# Reading a ribosomal protein surface with an antibody Fv

A single glutamate stands out at this site: it is the only acidic residue in a patch otherwise made of lysines, an arginine, greasy side chains and a loop rich in proline and glycine. The target is a 60S ribosomal protein from Opisthokonta, and the sequence shown may be one domain of it. The binder is an antibody Fv, with heavy chain VH and light chain VL. Nothing here was tested at the bench: the structures and the effects on binding alike are computed predictions.

Target sequence: MPKEIRDIKQFIEIARRKDARQARIKKVATKNGKTQTKFKLRCARYLYTLSVDDPDKAEKLQLGLPPGLEVAEITAKSKK

Starting VH and VL: VH: EVQLVESGAEVKKPGSSVKVSCMASGGTSSSSILSWVRQAPGQGLEWMGGILIVFQTANYAQKFQGRVTITADASTSTVYMELSSLRSEDTAVYYCARAGVFIVGNFNKQYMDVWGQGTTVTVSS VL: QSALTQPASLSGSPGQSITISCSGSSSNIGDKSSVSWYQQHPGKAPKLIIYDVSKRPSGVSDRLSGSKSGTTASLTISGLQAEDEADYYCSSGTNNGGAVFGGGTKLTVL

In silico complex, binder last:
Amino acid sequence: MPKEIRDIKQFIEIARRKDARQARIKKVATKNGKTQTKFKLRCARYLYTLSVDDPDKAEKLQLGLPPGLEVAEITAKSKK
Amino acid sequence: EVQLVESGAEVKKPGSSVKVSCMASGGTSSSSILSWVRQAPGQGLEWMGGILIVFQTANYAQKFQGRVTITADASTSTVYMELSSLRSEDTAVYYCARAGVFIVGNFNKQYMDVWGQGTTVTVSS
Amino acid sequence: QSALTQPASLSGSPGQSITISCSGSSSNIGDKSSVSWYQQHPGKAPKLIIYDVSKRPSGVSDRLSGSKSGTTASLTISGLQAEDEADYYCSSGTNNGGAVFGGGTKLTVL
Repeated sequence: MPKEIRDIKQFIEIARRKDARQARIKKVATKNGKTQTKFKLRCARYLYTLSVDDPDKAEKLQLGLPPGLEVAEITAKSKK
Repeated sequence: EVQLVESGAEVKKPGSSVKVSCMASGGTSSSSILSWVRQAPGQGLEWMGGILIVFQTANYAQKFQGRVTITADASTSTVYMELSSLRSEDTAVYYCARAGVFIVGNFNKQYMDVWGQGTTVTVSS
Repeated sequence: QSALTQPASLSGSPGQSITISCSGSSSNIGDKSSVSWYQQHPGKAPKLIIYDVSKRPSGVSDRLSGSKSGTTASLTISGLQAEDEADYYCSSGTNNGGAVFGGGTKLTVL
């Protein structure tokens, strides 16, 4: 069911599809103290996933997502 | 202060192609999206397509799919629009416009905050 | 035709208020979409006058205001002046990352 995408350009093209419903973004700390950003894109049939290591590219990707697409940030931090 | 400077006017024959350039100069903005919008004489504004420059990812209005190609050269801060198989109906002023992007709630919002001066393309036999 | 419908022309006298409508559908003027308005004087490029339904860029008169109800956006110009005579376009982003413009309204100040 999940489909991994490794090309940012391909991910953007999928996000522009009419069946794209919501994107979710999660930032994860790595062992090196760097941040990896994970994008998940819910479409009609599949959940597409993309991992971005470069924080600058991740920010530009988030701002480049189409205006009709809901973008939710998943926060792992919680008292739970 | 961002300015968009377009290439000069063109006179073309039917069946040929035109390539218009748009160079961004000045300061930066929060957006890397540049659109092409045309306006035929006495008519309204018509969105043709746009490009997310950093990722070289263009999209096009269905009407122009197959005839329009939008490309970017990040090293020169220049975007190009090429329209092929020209017809008299393609006579228009071609504008480039930069989209500003901001986030409200869970949505990106866009608006075209900087416009080029326009490039007149005349298609006549 | 345009997916956003505007009246083709409107007129008003100096000092009056006038409202330009922009009617669409939930896919272009819904709760999730942002509406922008552009003013274009003859021979000039369009100029952004309203973004995000009701916000004015710096330097735009507070005589210009925007609103939205359902799938209809409105631009209101109060205290009409000769300089308001121009073409006005509404615009919205589409779900596939593009944009759409209304057909435009020619405003004449008599």

Residues are numbered sequentially along each chain, not by an antibody scheme. The glutamate is target Glu70. In the starting model, VH Asn106 in CDR-H3 hydrogen-bonds to it, while neighbouring VH Phe107 covers target Gly68, Leu69 and Glu70. CDR-H2 addresses the helices: VH Phe55 lies against target Ile8, Ile12, Lys57, Lys60 and Leu61. VL has only marginal contact. Each variant below is compared with the current lead, which at first is the starting design.

## 1. VH p.Ile103Arg / VL p.Gly93Ser

This variant joins a CDR-H3 substitution to one in CDR-L3. Together they are expected to help, and the variant becomes the current lead. VH Ile103 rests on target Leu63; Arg103 instead hydrogen-bonds through its side chain to the backbone of target Val71. VL Gly93 only grazes target Pro67, whereas Ser93 makes a proper contact there. VH Asn108 also gains contact with target Leu63. The new polar bond may contribute, but the pair was modelled together, so neither substitution can claim the gain.

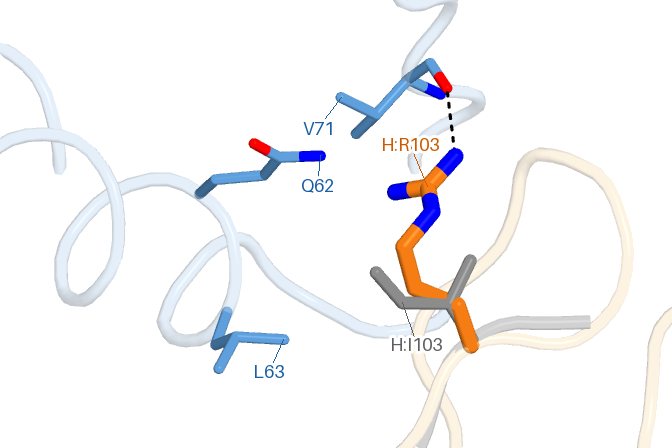
VH p.Ile103Arg, with the old side chain in gray, the new one in orange and target Gln62, Leu63 and Val71 in blue. Dashes in these pictures mark polar contacts in a single prediction; only those that persist from model to model count as bonds in the text.

## 2. VH p.Phe107Gln / VL p.Asn95Tyr

Here a CDR-H3 aromatic becomes polar while a CDR-L3 polar residue becomes aromatic. Predicted binding is essentially unchanged, and the current lead stays. VH Phe107 covers target Gly68, Leu69 and Glu70; Gln107 keeps only faint contact with the loop. VL Tyr95 leaves that loop and reaches target Arg16, Arg17 and Lys18, while VH Arg103 adds contact with target Val71. New contacts may offset the lost aromatic cover, though the pair cannot show what either substitution does alone.

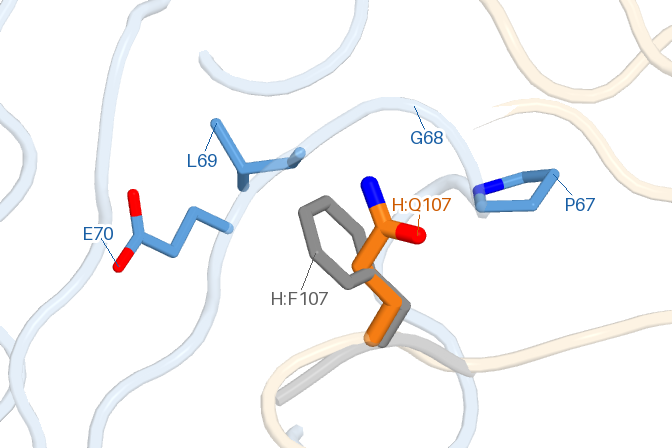
VH p.Phe107Gln beside target Pro67, Gly68, Leu69 and Glu70.

## 3. VH p.Asn106Arg

This substitution places a positive charge in CDR-H3, facing target Glu70. It is predicted neither to improve nor to impair binding, so the current lead is kept. VH Asn106 hydrogen-bonds to Glu70 and touches target Val71. Arg106 forms a salt bridge with Glu70 but gives up the side-chain contact with Val71; the backbone-to-backbone hydrogen bond with Val71 survives. Opposite charges suit each other, yet this gain probably does little more than replace what asparagine already provides.

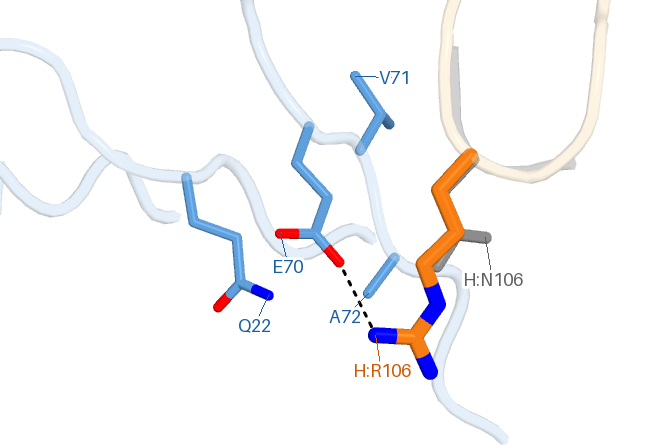
VH p.Asn106Arg with target Gln22, Glu70, Val71 and Ala72.

## 4. VH p.Arg103Trp

The charged CDR-H3 residue of the current lead becomes a large aromatic one. Predicted binding is far weaker, and the variant is set aside. VH Arg103 holds the backbone of target Val71 by a hydrogen bond. Trp103 lies against target Gln62 and Val71 without that bond, and VH Asn108 loses its contact with target Leu63. The likely inference is that extra aromatic surface does not repay the missing polar bond here.

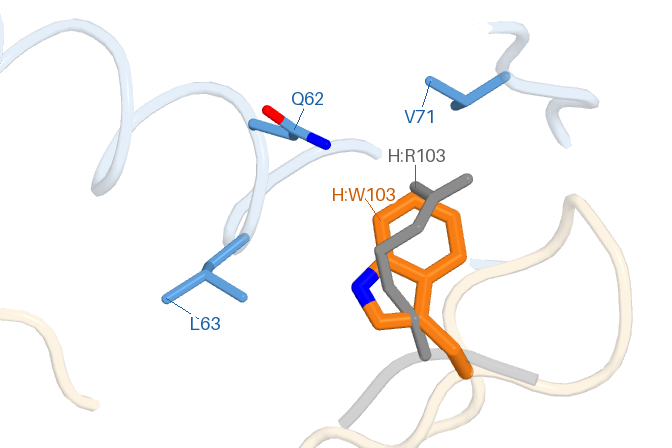
VH p.Arg103Trp near target Gln62, Leu63 and Val71.

## 5. VH p.Thr57Ala

This CDR-H2 substitution trims a small polar side chain to a methyl group. It is predicted to improve binding, and the variant becomes the current lead, carrying Arg103 and VL Ser93 with it. VH Thr57 touches target Lys9 and Ile12; Ala57 keeps only Ile12, and its backbone still hydrogen-bonds to target Arg16. Elsewhere, VH Leu52 reaches Ile12, the backbone of VH Gln56 bonds to Lys9, and VL Asn95 forms a backbone-to-backbone bond with target Gly68. A smaller side chain may leave room for these added contacts.

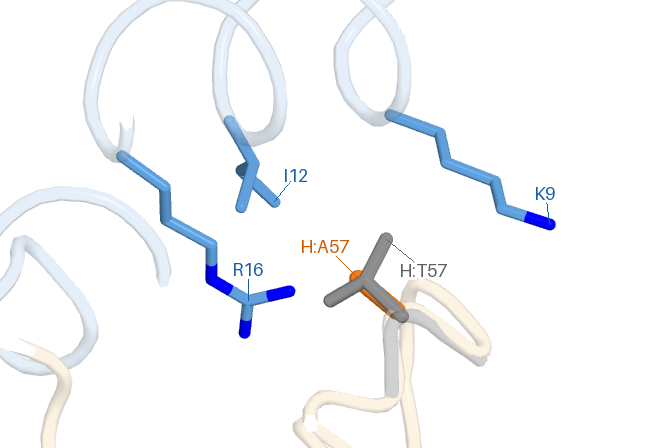
VH p.Thr57Ala with target Lys9, Ile12 and Arg16.

## 6. VH p.Ala57Asn / VH p.Val101Tyr

One substitution enlarges the new CDR-H2 alanine and adds polarity; the other puts a bulky aromatic in CDR-H3. Together they are expected to hurt badly, and the current lead remains. Before the change, VH Ala57 meets target Ile12 and bonds through its backbone to Arg16, while VH Val101 sits on target Leu63. Afterwards the model does not settle on a trustworthy placement for the binder, so there are no contacts to interpret. The cause stays open, as does each substitution's share.

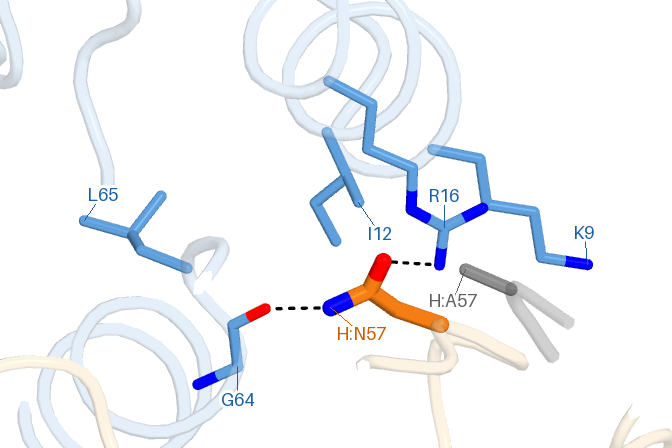
VH p.Ala57Asn with target Lys9, Ile12, Arg16, Gly64 and Leu65.

## 7. VH p.Phe107Leu

The CDR-H3 aromatic becomes a smaller aliphatic residue. Predicted binding is weaker, and the current lead is unchanged. VH Phe107 spans target Gly68, Leu69 and Glu70, but Leu107 touches only Glu70. VH Asn106 loses its contact and hydrogen bond with Glu70 and meets target Ala72 instead, while VH Leu52 loses Ile12. Leucine is hydrophobic too, so the missing aromatic ring, with its broader surface, is a plausible reason.

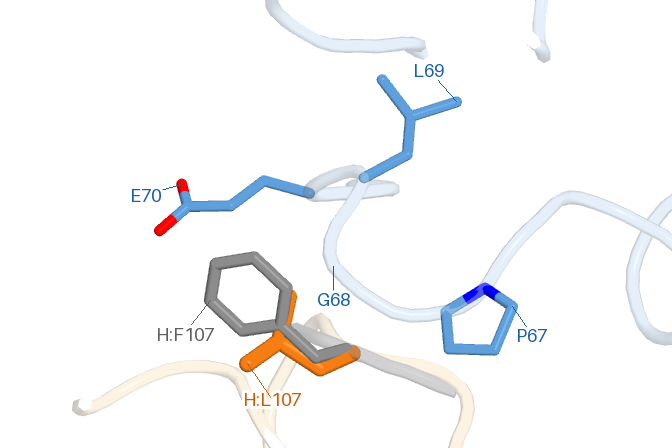
VH p.Phe107Leu beside target Pro67, Gly68, Leu69 and Glu70.

## 8. VH p.Arg103Lys

This substitution keeps the positive charge in CDR-H3 but changes the group that carries it. It is expected to hurt, and the current lead stands. VH Arg103 hydrogen-bonds to the backbone of target Val71; Lys103 has no such bond and only brushes target Gln62. Since both side chains are positive, charge alone probably does not account for arginine's fit here. The lost hydrogen bond is the clearer difference.

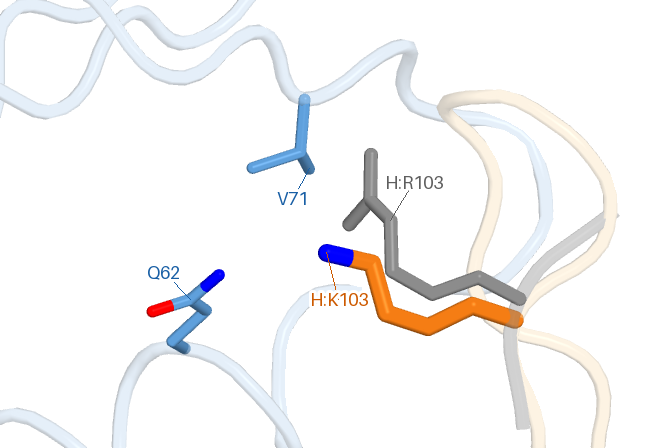
VH p.Arg103Lys with target Gln62 and Val71.

## 9. VH p.Leu52Ile / VH p.Phe107Tyr

Two conservative substitutions are combined, one in CDR-H2 and one in CDR-H3. The predicted effect on binding is negligible, so the current lead is retained. VH Ile52 meets target Ile12 and Gly64 just as Leu52 does. VH Tyr107 likewise keeps the contacts of Phe107 with target Gly68, Leu69 and Glu70. The pair preserves both the aliphatic character and the aromatic ring, which may be why little changes; tyrosine's added hydroxyl makes no listed bond.

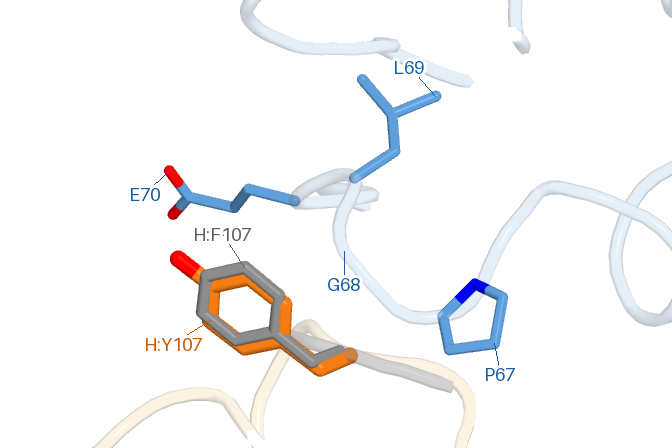
VH p.Phe107Tyr beside target Pro67, Gly68, Leu69 and Glu70.

## 10. VH p.Ala57Leu

A bulky hydrophobic side chain replaces the CDR-H2 alanine. Predicted binding is much weaker, and the variant is not carried forward. VH Leu57 still touches target Ile12, but the backbone bond from this position to target Arg16 disappears. So does the bond from the VH Gln56 backbone to Lys9, and VL Asn95 loses both its backbone bond and its contact with target Gly68. Leucine matches isoleucine in polarity, so its size is the likelier problem.

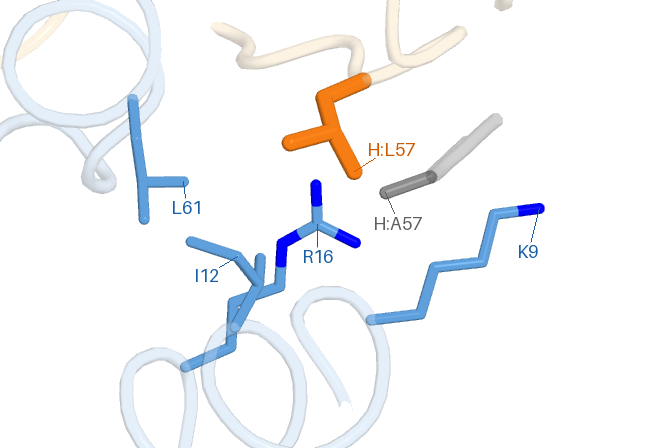
VH p.Ala57Leu with target Lys9, Ile12, Arg16 and Leu61.

## 11. VL p.Ser93Asn / VL p.Gly97Arg

Both substitutions fall in CDR-L3, one polar for polar and one introducing a positive charge. The pair is predicted to impair binding severely, leaving the current lead in place. VL Asn93 keeps the contact of Ser93 with target Pro67. VL Gly97 is only marginally near Pro67, but Arg97 comes close to target Lys18. VH Leu52 also loses target Ile12, and VL Asn95 loses its side contact with Gly68. Repulsion between like charges may contribute, although the pair does not isolate it.

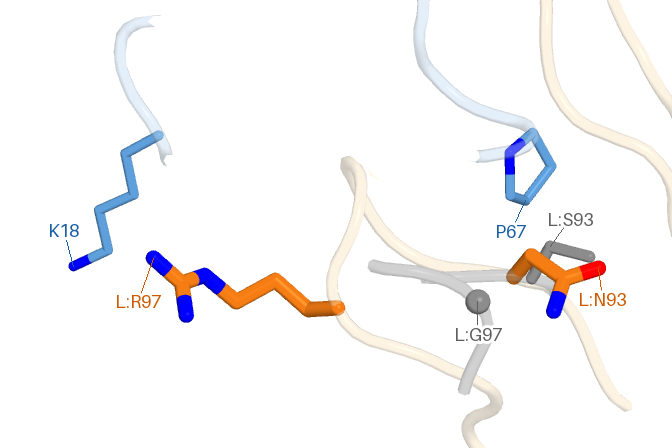
VL p.Gly97Arg / p.Ser93Asn with target Lys18 and Pro67, the old binder laid onto the new pose.

## 12. VH p.Leu52Phe

An aromatic ring replaces the aliphatic side chain in CDR-H2. This is expected to hurt, and the current lead holds. VH Phe52 keeps target Ile12 and Gly64 and adds Leu61. Yet VH Val54 loses target Lys60, the VH Gln56 backbone loses its bond to Lys9, and the backbone bond between VL Asn95 and target Gly68 is gone. The larger ring may fit at its own position only at its neighbours' expense.

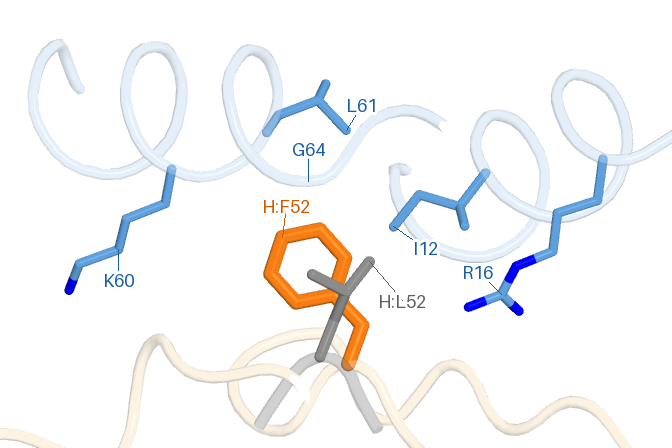
VH p.Leu52Phe with target Ile12, Arg16, Lys60, Leu61 and Gly64.

## 13. VH p.Phe55Leu

The central aromatic of CDR-H2 becomes leucine. Predicted binding is far weaker, and the current lead does not change. VH Phe55 spreads over target Ile8, Ile12, Lys57, Lys60 and Leu61; Leu55 retains only Ile8 and Leu61. VH Leu52 also loses Ile12, and the backbone bonds from VH Gln56 to Lys9 and between VL Asn95 and Gly68 vanish. Leucine's smaller, non-aromatic side chain probably cannot cover the same surface.

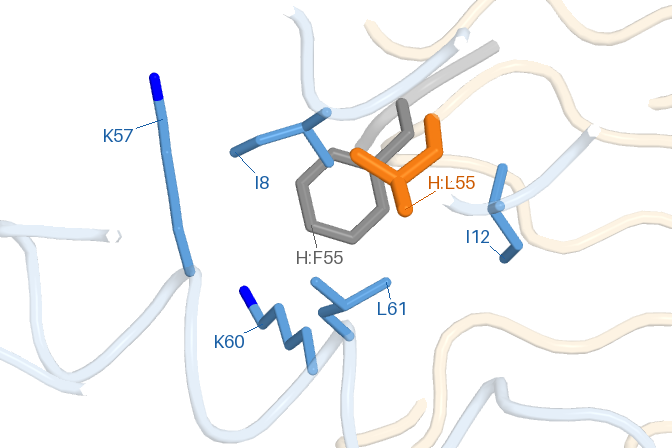
VH p.Phe55Leu with target Ile8, Ile12, Lys57, Lys60 and Leu61.

## 14. VL p.Ser93Gln

A longer polar side chain replaces serine in CDR-L3. Predicted binding is about level, and the current lead stays as it is. VL Ser93 touches target Pro67, and Gln93 does the same, with no other listed contact changing. Both side chains are polar and uncharged, and the extra length appears to bring neither a clear benefit nor a clear cost.

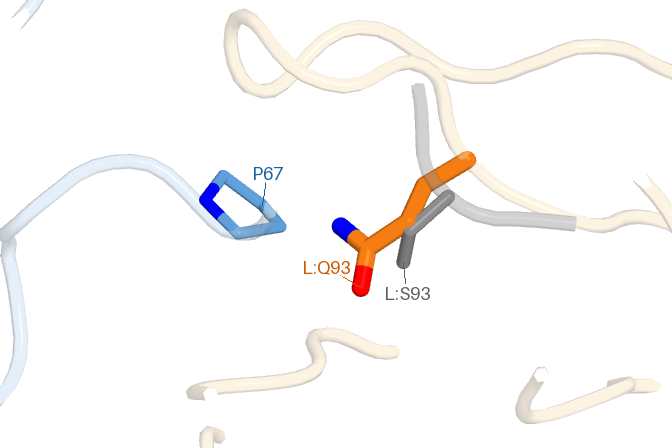
VL p.Ser93Gln beside target Pro67.

## 15. VH p.Leu52Ile

This CDR-H2 substitution exchanges one branched aliphatic side chain for another, now on its own. It is predicted to make no real difference, so the current lead is kept. VH Leu52 and Ile52 both meet target Ile12 and Gly64. Their equal size and similar hydrophobicity offer a simple reason for the tie.

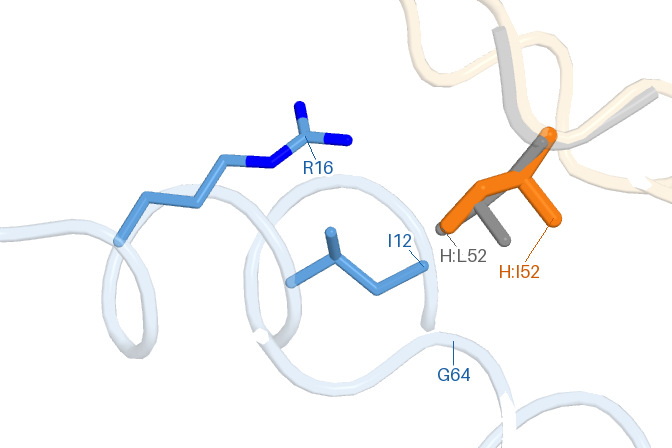
VH p.Leu52Ile with target Ile12, Arg16 and Gly64.

## The final design

The overall best is the variant that adds VH p.Thr57Ala to VH p.Ile103Arg / VL p.Gly93Ser. Its predicted binding is far stronger than that of the starting design.

Final VH and VL: VH: EVQLVESGAEVKKPGSSVKVSCMASGGTSSSSILSWVRQAPGQGLEWMGGILIVFQAANYAQKFQGRVTITADASTSTVYMELSSLRSEDTAVYYCARAGVFRVGNFNKQYMDVWGQGTTVTVSS VL: QSALTQPASLSGSPGQSITISCSGSSSNIGDKSSVSWYQQHPGKAPKLIIYDVSKRPSGVSDRLSGSKSGTTASLTISGLQAEDEADYYCSSSTNNGGAVFGGGTKLTVL

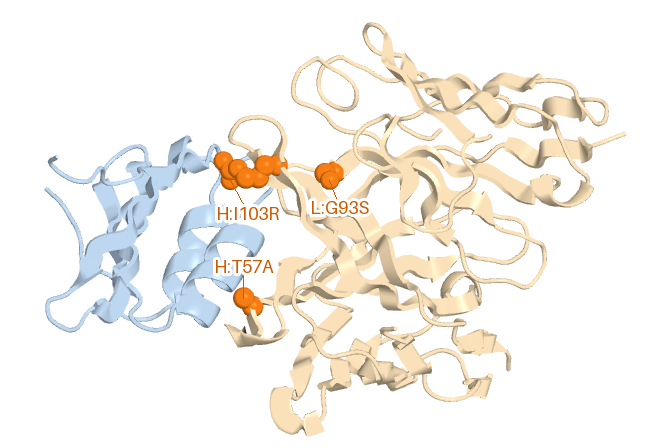
The whole final complex, with the target in pale blue, the binder in pale orange and the side chains that differ from the start as orange spheres.

## What this target wants from a binder

On the helices, the predictions favor a broad aromatic at VH 55, where phenylalanine covers both greasy residues and lysines; leucine is much worse. At VH 52 they favor a medium aliphatic side chain, leucine or isoleucine, over phenylalanine. At VH 57 they favor alanine over threonine and, by a wide margin, over leucine. Asparagine there was modelled only alongside VH p.Val101Tyr, so its own effect is unknown.

Along the loop and strand, VH 107 appears to need an aromatic: phenylalanine and tyrosine look equivalent, while leucine is worse. Glutamine tied only when VL Tyr95 came with it, so it is no proof that a polar residue suffices. At VH 106, asparagine and arginine both answer Glu70 and are predicted to be equals. At VH 103, arginine bonded to the Val71 backbone is favored over lysine and tryptophan, though its advantage over isoleucine was seen only together with VL p.Gly93Ser.

VL 93 tolerates serine or glutamine against Pro67. The predictions advise caution with a positive charge at VL 97, near Lys18, although that evidence comes from a pair. More broadly, they favor side chains that fill their own place without costing neighbouring contacts: here, added bulk or charge helps only where the surface has a use for it.